# Editing a minibinder against the UPF0237 protein FPFC_010630

The surface covered on the target, the *Fructobacillus* UPF0237 protein FPFC_010630, comprised an exposed β-strand edge, a neighboring helix and the loops beside them. A 71-residue minibinder lay across it, using mainly its first strand and third helix.

Target sequence: MIKAVVTVVGQDQTGIVAGIATTLAKHGVNILDMSQTIMSETFTMSMLVALDAADSFDDIYAAVKEEGARLGVTVHVQRQEIFDTMAHI

Starting binder: GPPPEEQSATARFSPDRQRVTIRFPDREVTRTRDEILRMADTGSYRREFPDYPRTARQLIEGLAVVLRMQQ

Binder residues Gln7, Ala9, Ala11 and Phe13 formed backbone hydrogen bonds with target Ile38, Gln36, Met34 and Leu32, respectively. From the binder's third helix, Arg54 and Gln58 reached target Asp12, while Val65 and Met69 rested on the target helix.

All structures and outcomes here reflect how a structure prediction model saw the interface, and none was measured in a laboratory. Each design was made from, and compared with, the best sequence so far, called the template. Edits were carried forward only when they improved on it.

## 1. Glu6Leu and Leu59Ala

Predicted affinity fell with Glu6Leu and Leu59Ala. In the template, Glu6 on the binder strand lay against target Thr37 and Met39, and Leu59 in the third helix touched target Met34. The edited binder could not be placed reliably. Shortening the leucine may have removed useful hydrophobic packing, but the two edits were not separated.

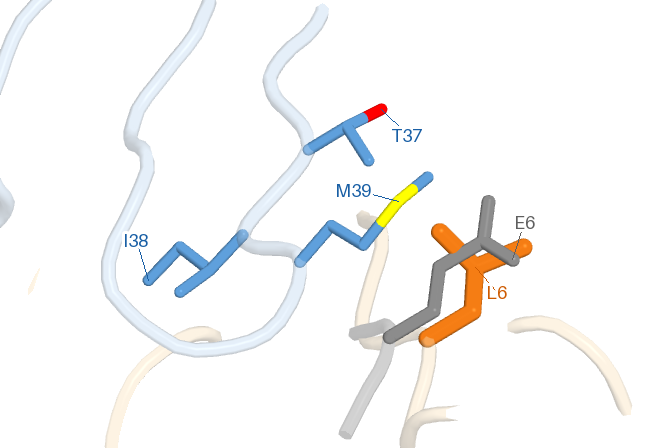
Glu6Leu near target Thr37, Ile38 and Met39, with the old side chain gray, the new one orange and target residues blue. Dashes in these pictures mark polar contacts in a single prediction; the text follows the consensus of the predictions, so the two can differ.

## 2. Glu5Ala and Met69Glu

Glu5Ala with Met69Glu left predicted binding about the same. Binder Glu5, in a loop, had only grazed target Ile38, Met39 and Ser40, and alanine made no lasting contact. In the third helix, Glu69 kept methionine's contact with target Ala25 but lost Thr22 and Lys26, suggesting that this peripheral packing contributed little.

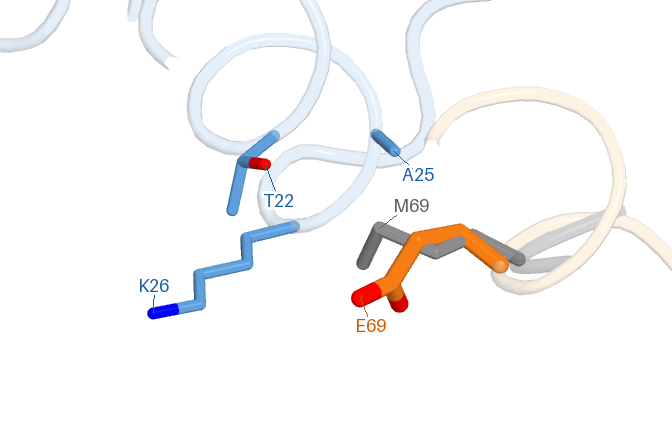
Met69Glu beside target Thr22, Ala25 and Lys26.

## 3. Arg17Phe, Arg54Asn and Met69Asn

The calculation disfavored the combination of Arg17Phe, Arg54Asn and Met69Asn. Binder loop residue Arg17 had hydrogen-bonded to the backbone of target Ile31, Arg54 had formed a salt bridge with target Asp12, and Met69 had covered part of the target helix. Phenylalanine cannot donate that bond and asparagine carries no charge, but without a dependable pose no single edit could be blamed.

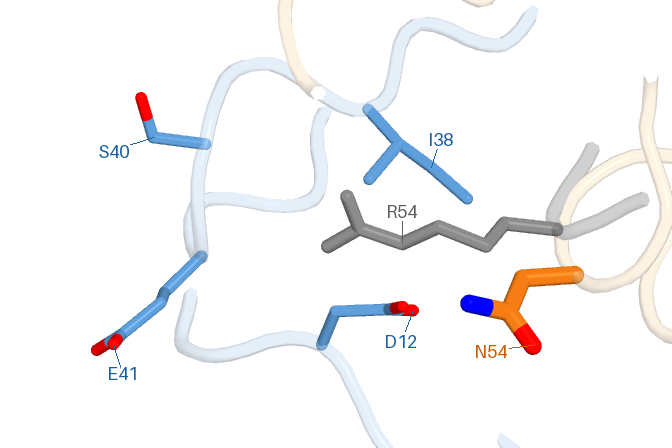
Arg54Asn with target Asp12, Ile38, Ser40 and Glu41.

## 4. Phe13Met

Phe13Met made no appreciable difference in silico. At this binder strand position, methionine lost the ring's packing against target Ile31 and Leu32 but preserved the backbone hydrogen bond with Leu32. The main-chain pairing therefore appeared to matter more than the aromatic side chain.

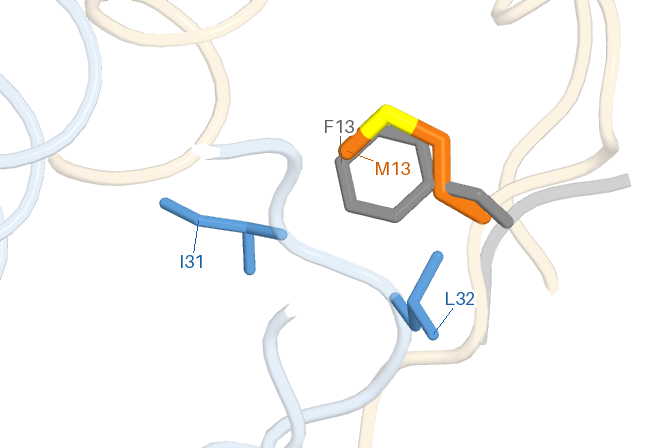
Phe13Met next to target Ile31 and Leu32.

## 5. Arg54Met and Arg57His

Arg54Met and Arg57His, both in the third helix, were together predicted to impair binding. Besides pairing with target Asp12, binder Arg54 had lain along target Ile38 and hydrogen-bonded to the Ser40 backbone, whereas binder Arg57 only brushed target Thr14. The new complex was uncertain. Methionine can mimic arginine's aliphatic stem but not its charged tip, making position 54 the likelier cause.

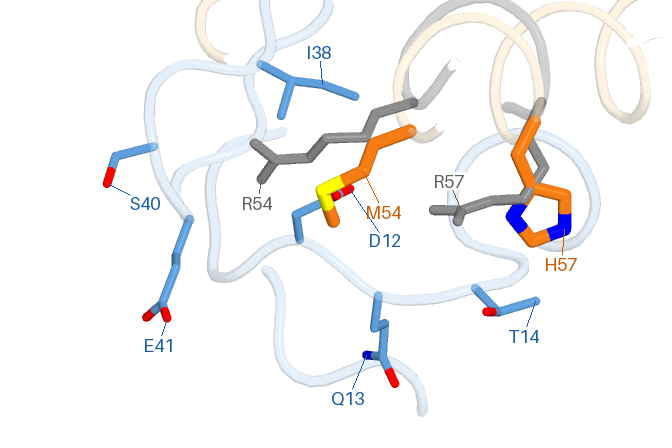
Arg54Met and Arg57His among target Asp12, Gln13, Thr14, Ile38, Ser40 and Glu41.

## 6. Ser8Val

The modelled interaction got weaker with Ser8Val alone. Binder Ser8 had sat against target Thr37 across the paired strands, and no trustworthy arrangement emerged for the edited design. Valine normally suits a β-strand, so the penalty may have come from losing a hydroxyl beside a polar neighbor.

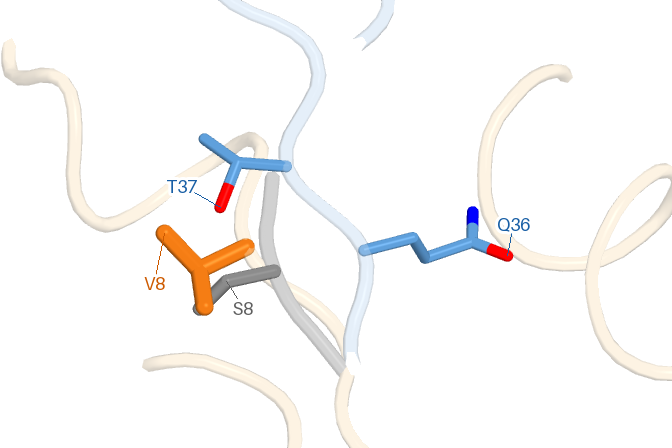
Ser8Val opposite target Gln36 and Thr37.

## 7. Ser14Ala

Ser14Ala raised predicted affinity, and this design became the template. Neither serine nor alanine, in the loop following the binder's first strand, made steady contact with the target. The contacts did not explain the gain.

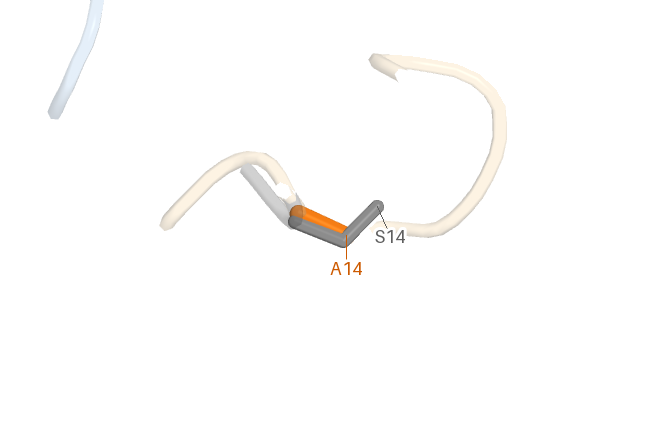
Ser14Ala, with no target residue close enough to be drawn.

## 8. Glu6Val and Thr10Arg

The strand edits Glu6Val and Thr10Arg were favored by the calculation, and both were kept. Binder Arg10 retained threonine's contact with target Ser35 and added a salt bridge to Asp33. Binder Val6 stayed against target Met39 but left Thr37, and elsewhere binder Leu63 lost contact with target Met34. A positive charge near aspartate and a nonpolar group beside methionine were both plausible contributors.

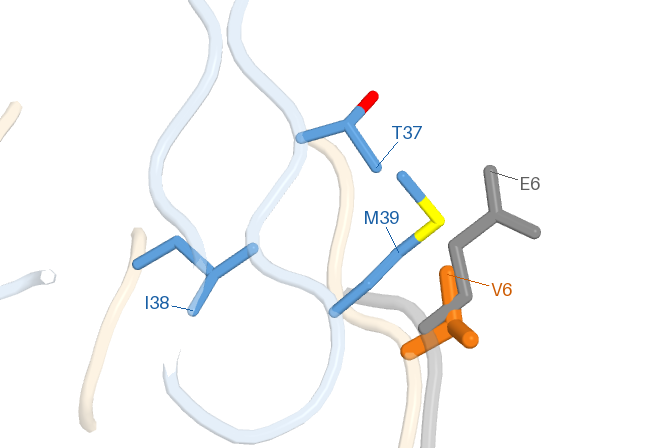
Glu6Val alongside target Thr37, Ile38 and Met39.

## 9. Val66Thr

The Val66Thr design outperformed the template in silico and replaced it. In the third helix, threonine skimmed target Ala21 and Ile31 just as the similarly shaped valine had. Elsewhere, binder Arg17 gained contact with target Asn30, and binder Met69 lost target Lys26. These shifts offered no clear explanation.

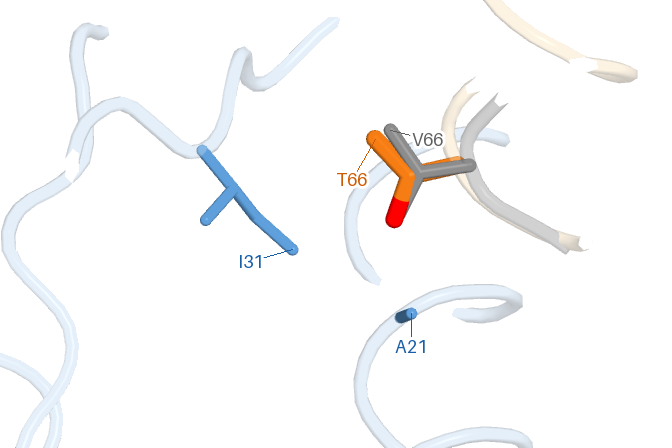
Val66Thr near target Ala21 and Ile31.

## 10. Arg10Pro and Arg57Met

Predicted affinity fell sharply with Arg10Pro and Arg57Met. Binder Arg10 had engaged target Asp33 and Ser35, and binder Arg57 by now rested on target Thr14. The model found no convincing placement afterward. Proline lacks both the charge and a backbone NH and fits poorly within a strand, so it probably disturbed the pairing, although its effect was not isolated.

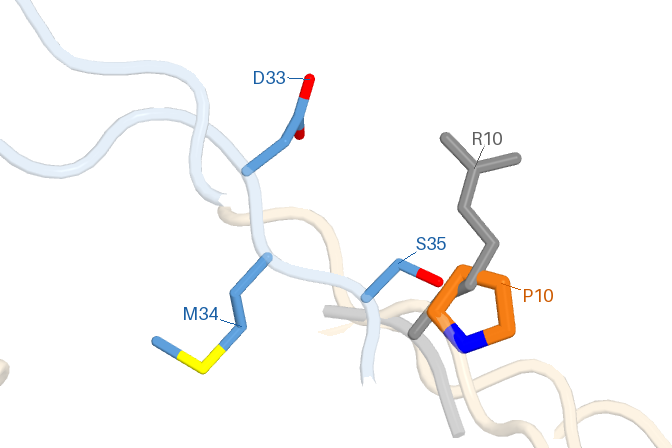
Arg10Pro opposite target Asp33, Met34 and Ser35.

## 11. Gln58Ala

Gln58Ala was strongly disfavored by the calculation. From the third helix, the glutamine had hydrogen-bonded to target Asp12 and the backbone of Gln13, Ile16 and Val17, while nestling against Val17 and Phe43. Alanine scarcely reached target Val17 and Gln36. New packing by binder Ser8 and Met69 did not compensate, consistent with the amide, both donor and acceptor, anchoring the binder where the target's loop entered its helix.

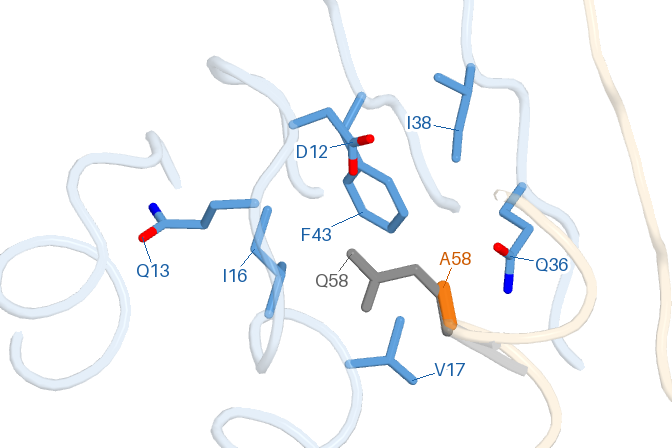
Gln58Ala amid target Asp12, Gln13, Ile16, Val17, Gln36, Ile38 and Phe43.

## 12. Ala9Leu

With Ala9Leu, the modelled interaction became much weaker. Both versions of this binder strand residue packed against target Gln36 and shared a backbone hydrogen bond with it, so the contacts left the result unexplained. One possibility was that the larger side chain had too little room.

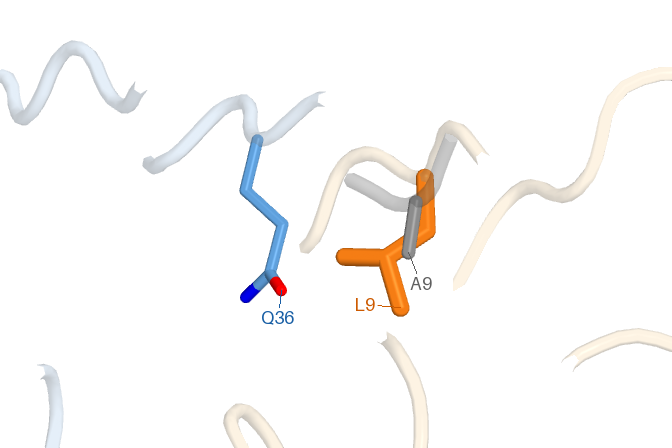
Ala9Leu beside target Gln36.

## 13. Arg17Thr

Arg17Thr was predicted to impair binding severely. Arginine had extended from the binder loop to lie against target Asn30 and hydrogen-bond to the Ile31 backbone, whereas threonine held no persistent contact. It was presumably too short to span the gap, and new packing between binder Phe13 and target Met34 did not offset the loss.

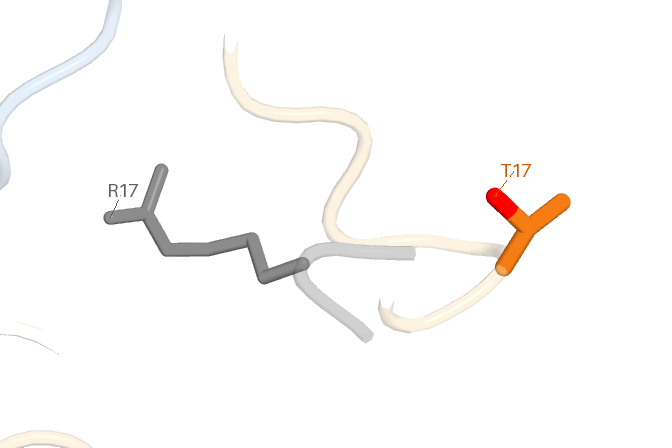
Arg17Thr, with the old binder laid onto the new pose and no target residue near enough to be drawn.

## 14. Arg54His and Val65Leu

The design carrying Arg54His and Val65Leu greatly underperformed in silico. Binder Arg54 had linked target Asp12, Ile38 and Ser40, and binder Val65 had fitted against Ala18, Ala21 and Thr22 on the target helix. No reliable pose was obtained. The shorter, mostly neutral histidine probably could not sustain the salt bridge, and leucine may also have crowded the helices.

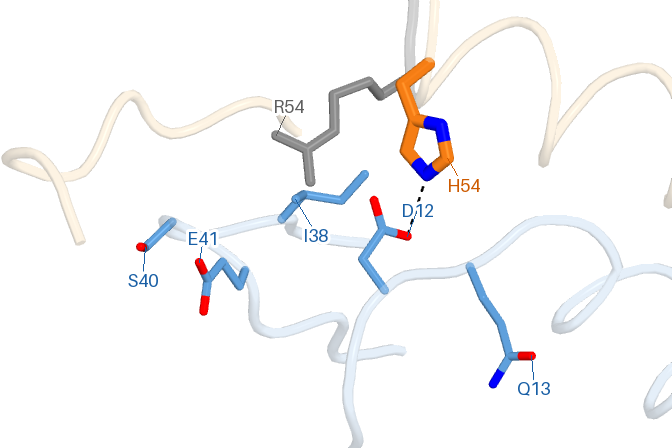
Arg54His with target Asp12, Gln13, Ile38, Ser40 and Glu41.

## 15. Ala11His

Ala11His caused a large fall in predicted affinity. Histidine kept the strand's backbone hydrogen bond with target Met34 and added packing against it. However, binder Phe13 lost its backbone bond with target Leu32, and binder Arg17 lost contact with target Asn30. The bulky ring seemed to pry apart this end of the strand pair.

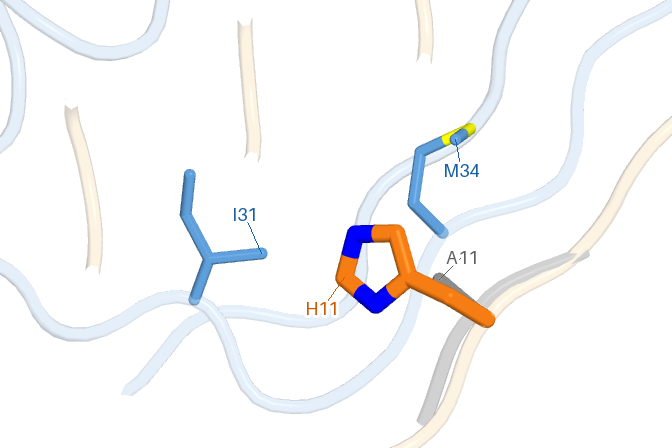
Ala11His next to target Ile31 and Met34.

## 16. Ala9Leu, Arg17Asn and Glu61Asp

The calculation heavily disfavored Ala9Leu combined with Arg17Asn and Glu61Asp. Binder Leu9 again kept its contacts with target Gln36, while Asn17 lost arginine's hold on target Asn30 and Ile31. In the third helix, Glu61 had grazed target Thr14 and Ala18, and Asp61 grazed only Ala18. Ala9Leu and a shorter residue 17 had each been costly alone, so little could be inferred about Glu61Asp.

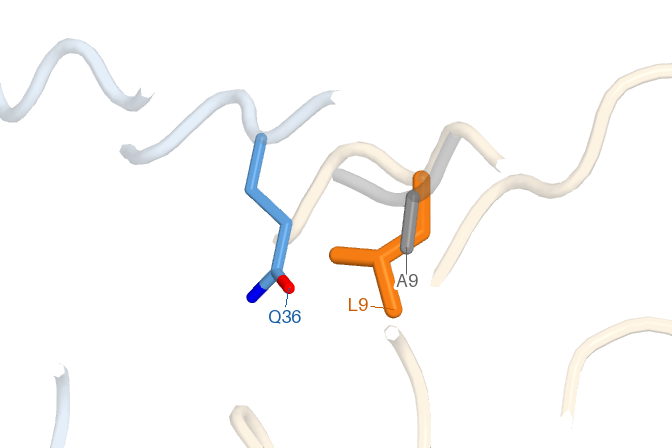
Ala9Leu against target Gln36.

## 17. Arg10Lys

Predicted affinity was essentially unchanged by Arg10Lys, so arginine stayed. Lysine on the binder strand still touched target Ser35 but formed no salt bridge with Asp33. That particular bridge thus appeared dispensable, at least while a positive charge remained nearby.

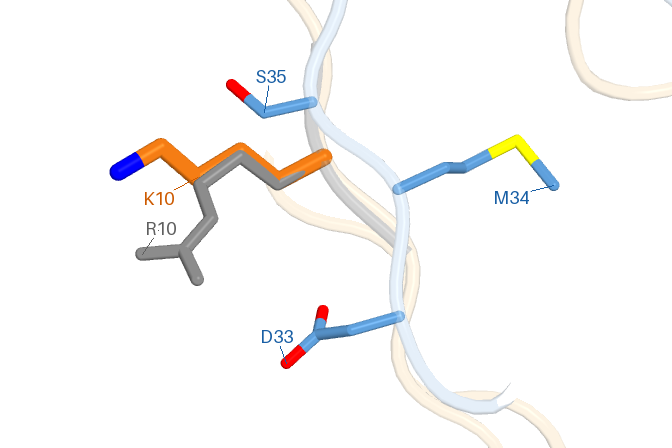
Arg10Lys across from target Asp33, Met34 and Ser35.

## 18. Gly62Phe and Gln70Asn

Gly62Phe and Gln70Asn, both in the third helix, made the modelled interaction far weaker. Glycine had hardly touched the target helix, whereas phenylalanine pressed against target Val17, Ala21, Ile31, Met34, Met45 and Met47. Binder Asn70 brushed target Asn30, where glutamine had made no steady contact.

Although binder Glu61 gained target Val17, binder Ala9 and Thr55 lost their packing with target Gln36, and binder Gln58 lost its bond to the target Ile16 backbone. The ring may have acted as a wedge, adding hydrophobic contact at the expense of the surrounding fit.

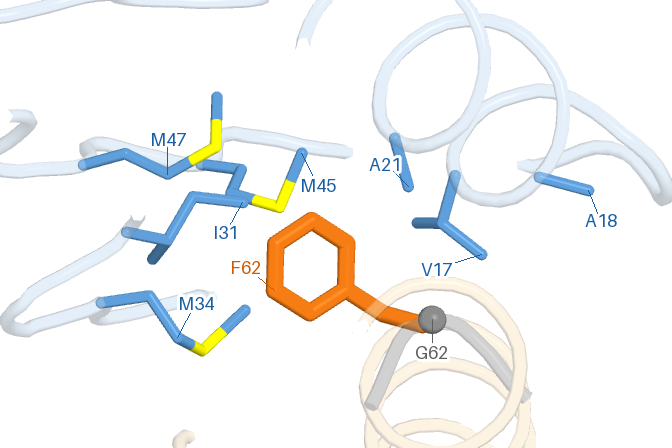
Gly62Phe among target Val17, Ala18, Ala21, Ile31, Met34, Met45 and Met47.

## 19. Ser8Thr, Asp41Glu and Thr55Ala

Together, Ser8Thr, Asp41Glu and Thr55Ala were predicted to improve binding, and all were retained. Binder Thr8 preserved the hydrogen bond that Ser8 by now made to target Thr37, keeping the hydroxyl that valine had lacked. In the third helix, Ala55 gave up threonine's packing against target Gln36 and Ile38 but hydrogen-bonded to Gln36 through its own backbone, perhaps by approaching more closely. Binder residue 41, in the first helix, had no steady target contact in either form. The gain could not be assigned to one edit.

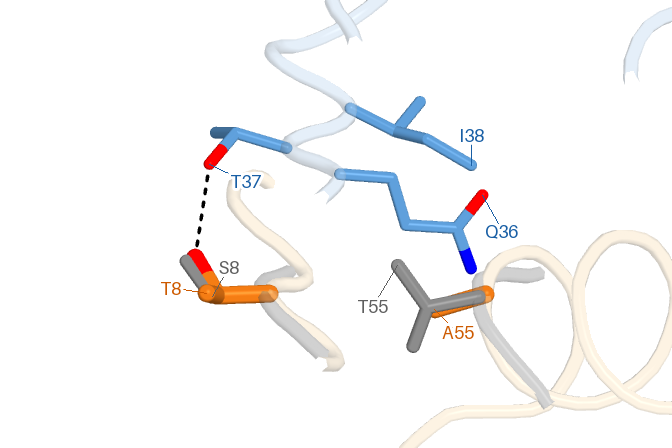
Thr55Ala and Ser8Thr with target Gln36, Thr37 and Ile38.

## What the predictions favored at this surface

Design 19 was the best overall, with predicted binding far better than that of the starting binder. It carried Glu6Val, Ser8Thr, Thr10Arg, Ser14Ala, Asp41Glu, Thr55Ala and Val66Thr.

Final binder: GPPPEVQTARARFAPDRQRVTIRFPDREVTRTRDEILRMAETGSYRREFPDYPRAARQLIEGLAVTLRMQQ

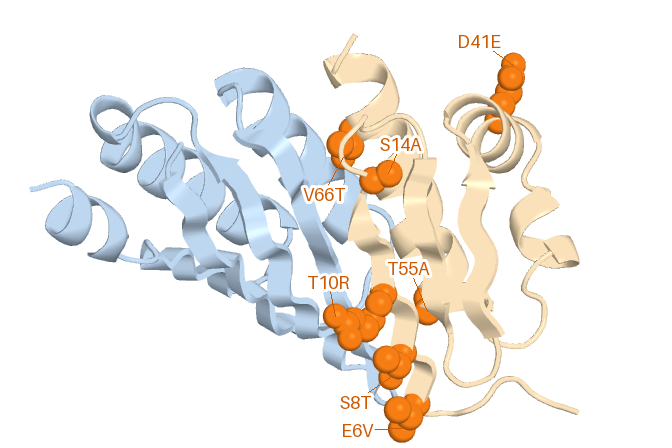
The whole final complex, with the target pale blue, the binder pale orange and side chains that differ from the start as orange spheres.

The predictions favored an uninterrupted binder strand along the target's edge. In the confidently modelled final interface, binder residues 5, 7, 9, 11 and 13 made backbone hydrogen bonds running from target Ser40 to Leu32. Alanine was preferred to bulkier residues at binder positions 9 and 11, and a hydroxyl-bearing side chain at 8. Arginine and lysine served about equally at 10, as did phenylalanine and methionine at 13.

Long polar side chains appeared to secure this pairing: binder Gln58 at the start of the target helix, Arg17 at the backbone of target Ile31, and Arg54 at target Asp12. The evidence for Arg54 was less direct, because it was never edited alone. Binder Leu59 and Val65 supplied nonpolar packing against target Met34 and the target helix, respectively, and were likewise changed only in combinations. Binder Met69 seemed more tolerant.

The calculations argued against shortening the polar anchors, placing proline in the strand, or adding bulk at binder positions 9, 11 and probably 62. Extra packing did not pay when existing hydrogen bonds were lost, whereas the modest edits Ser14Ala and Val66Thr were favored without making new target contacts of their own.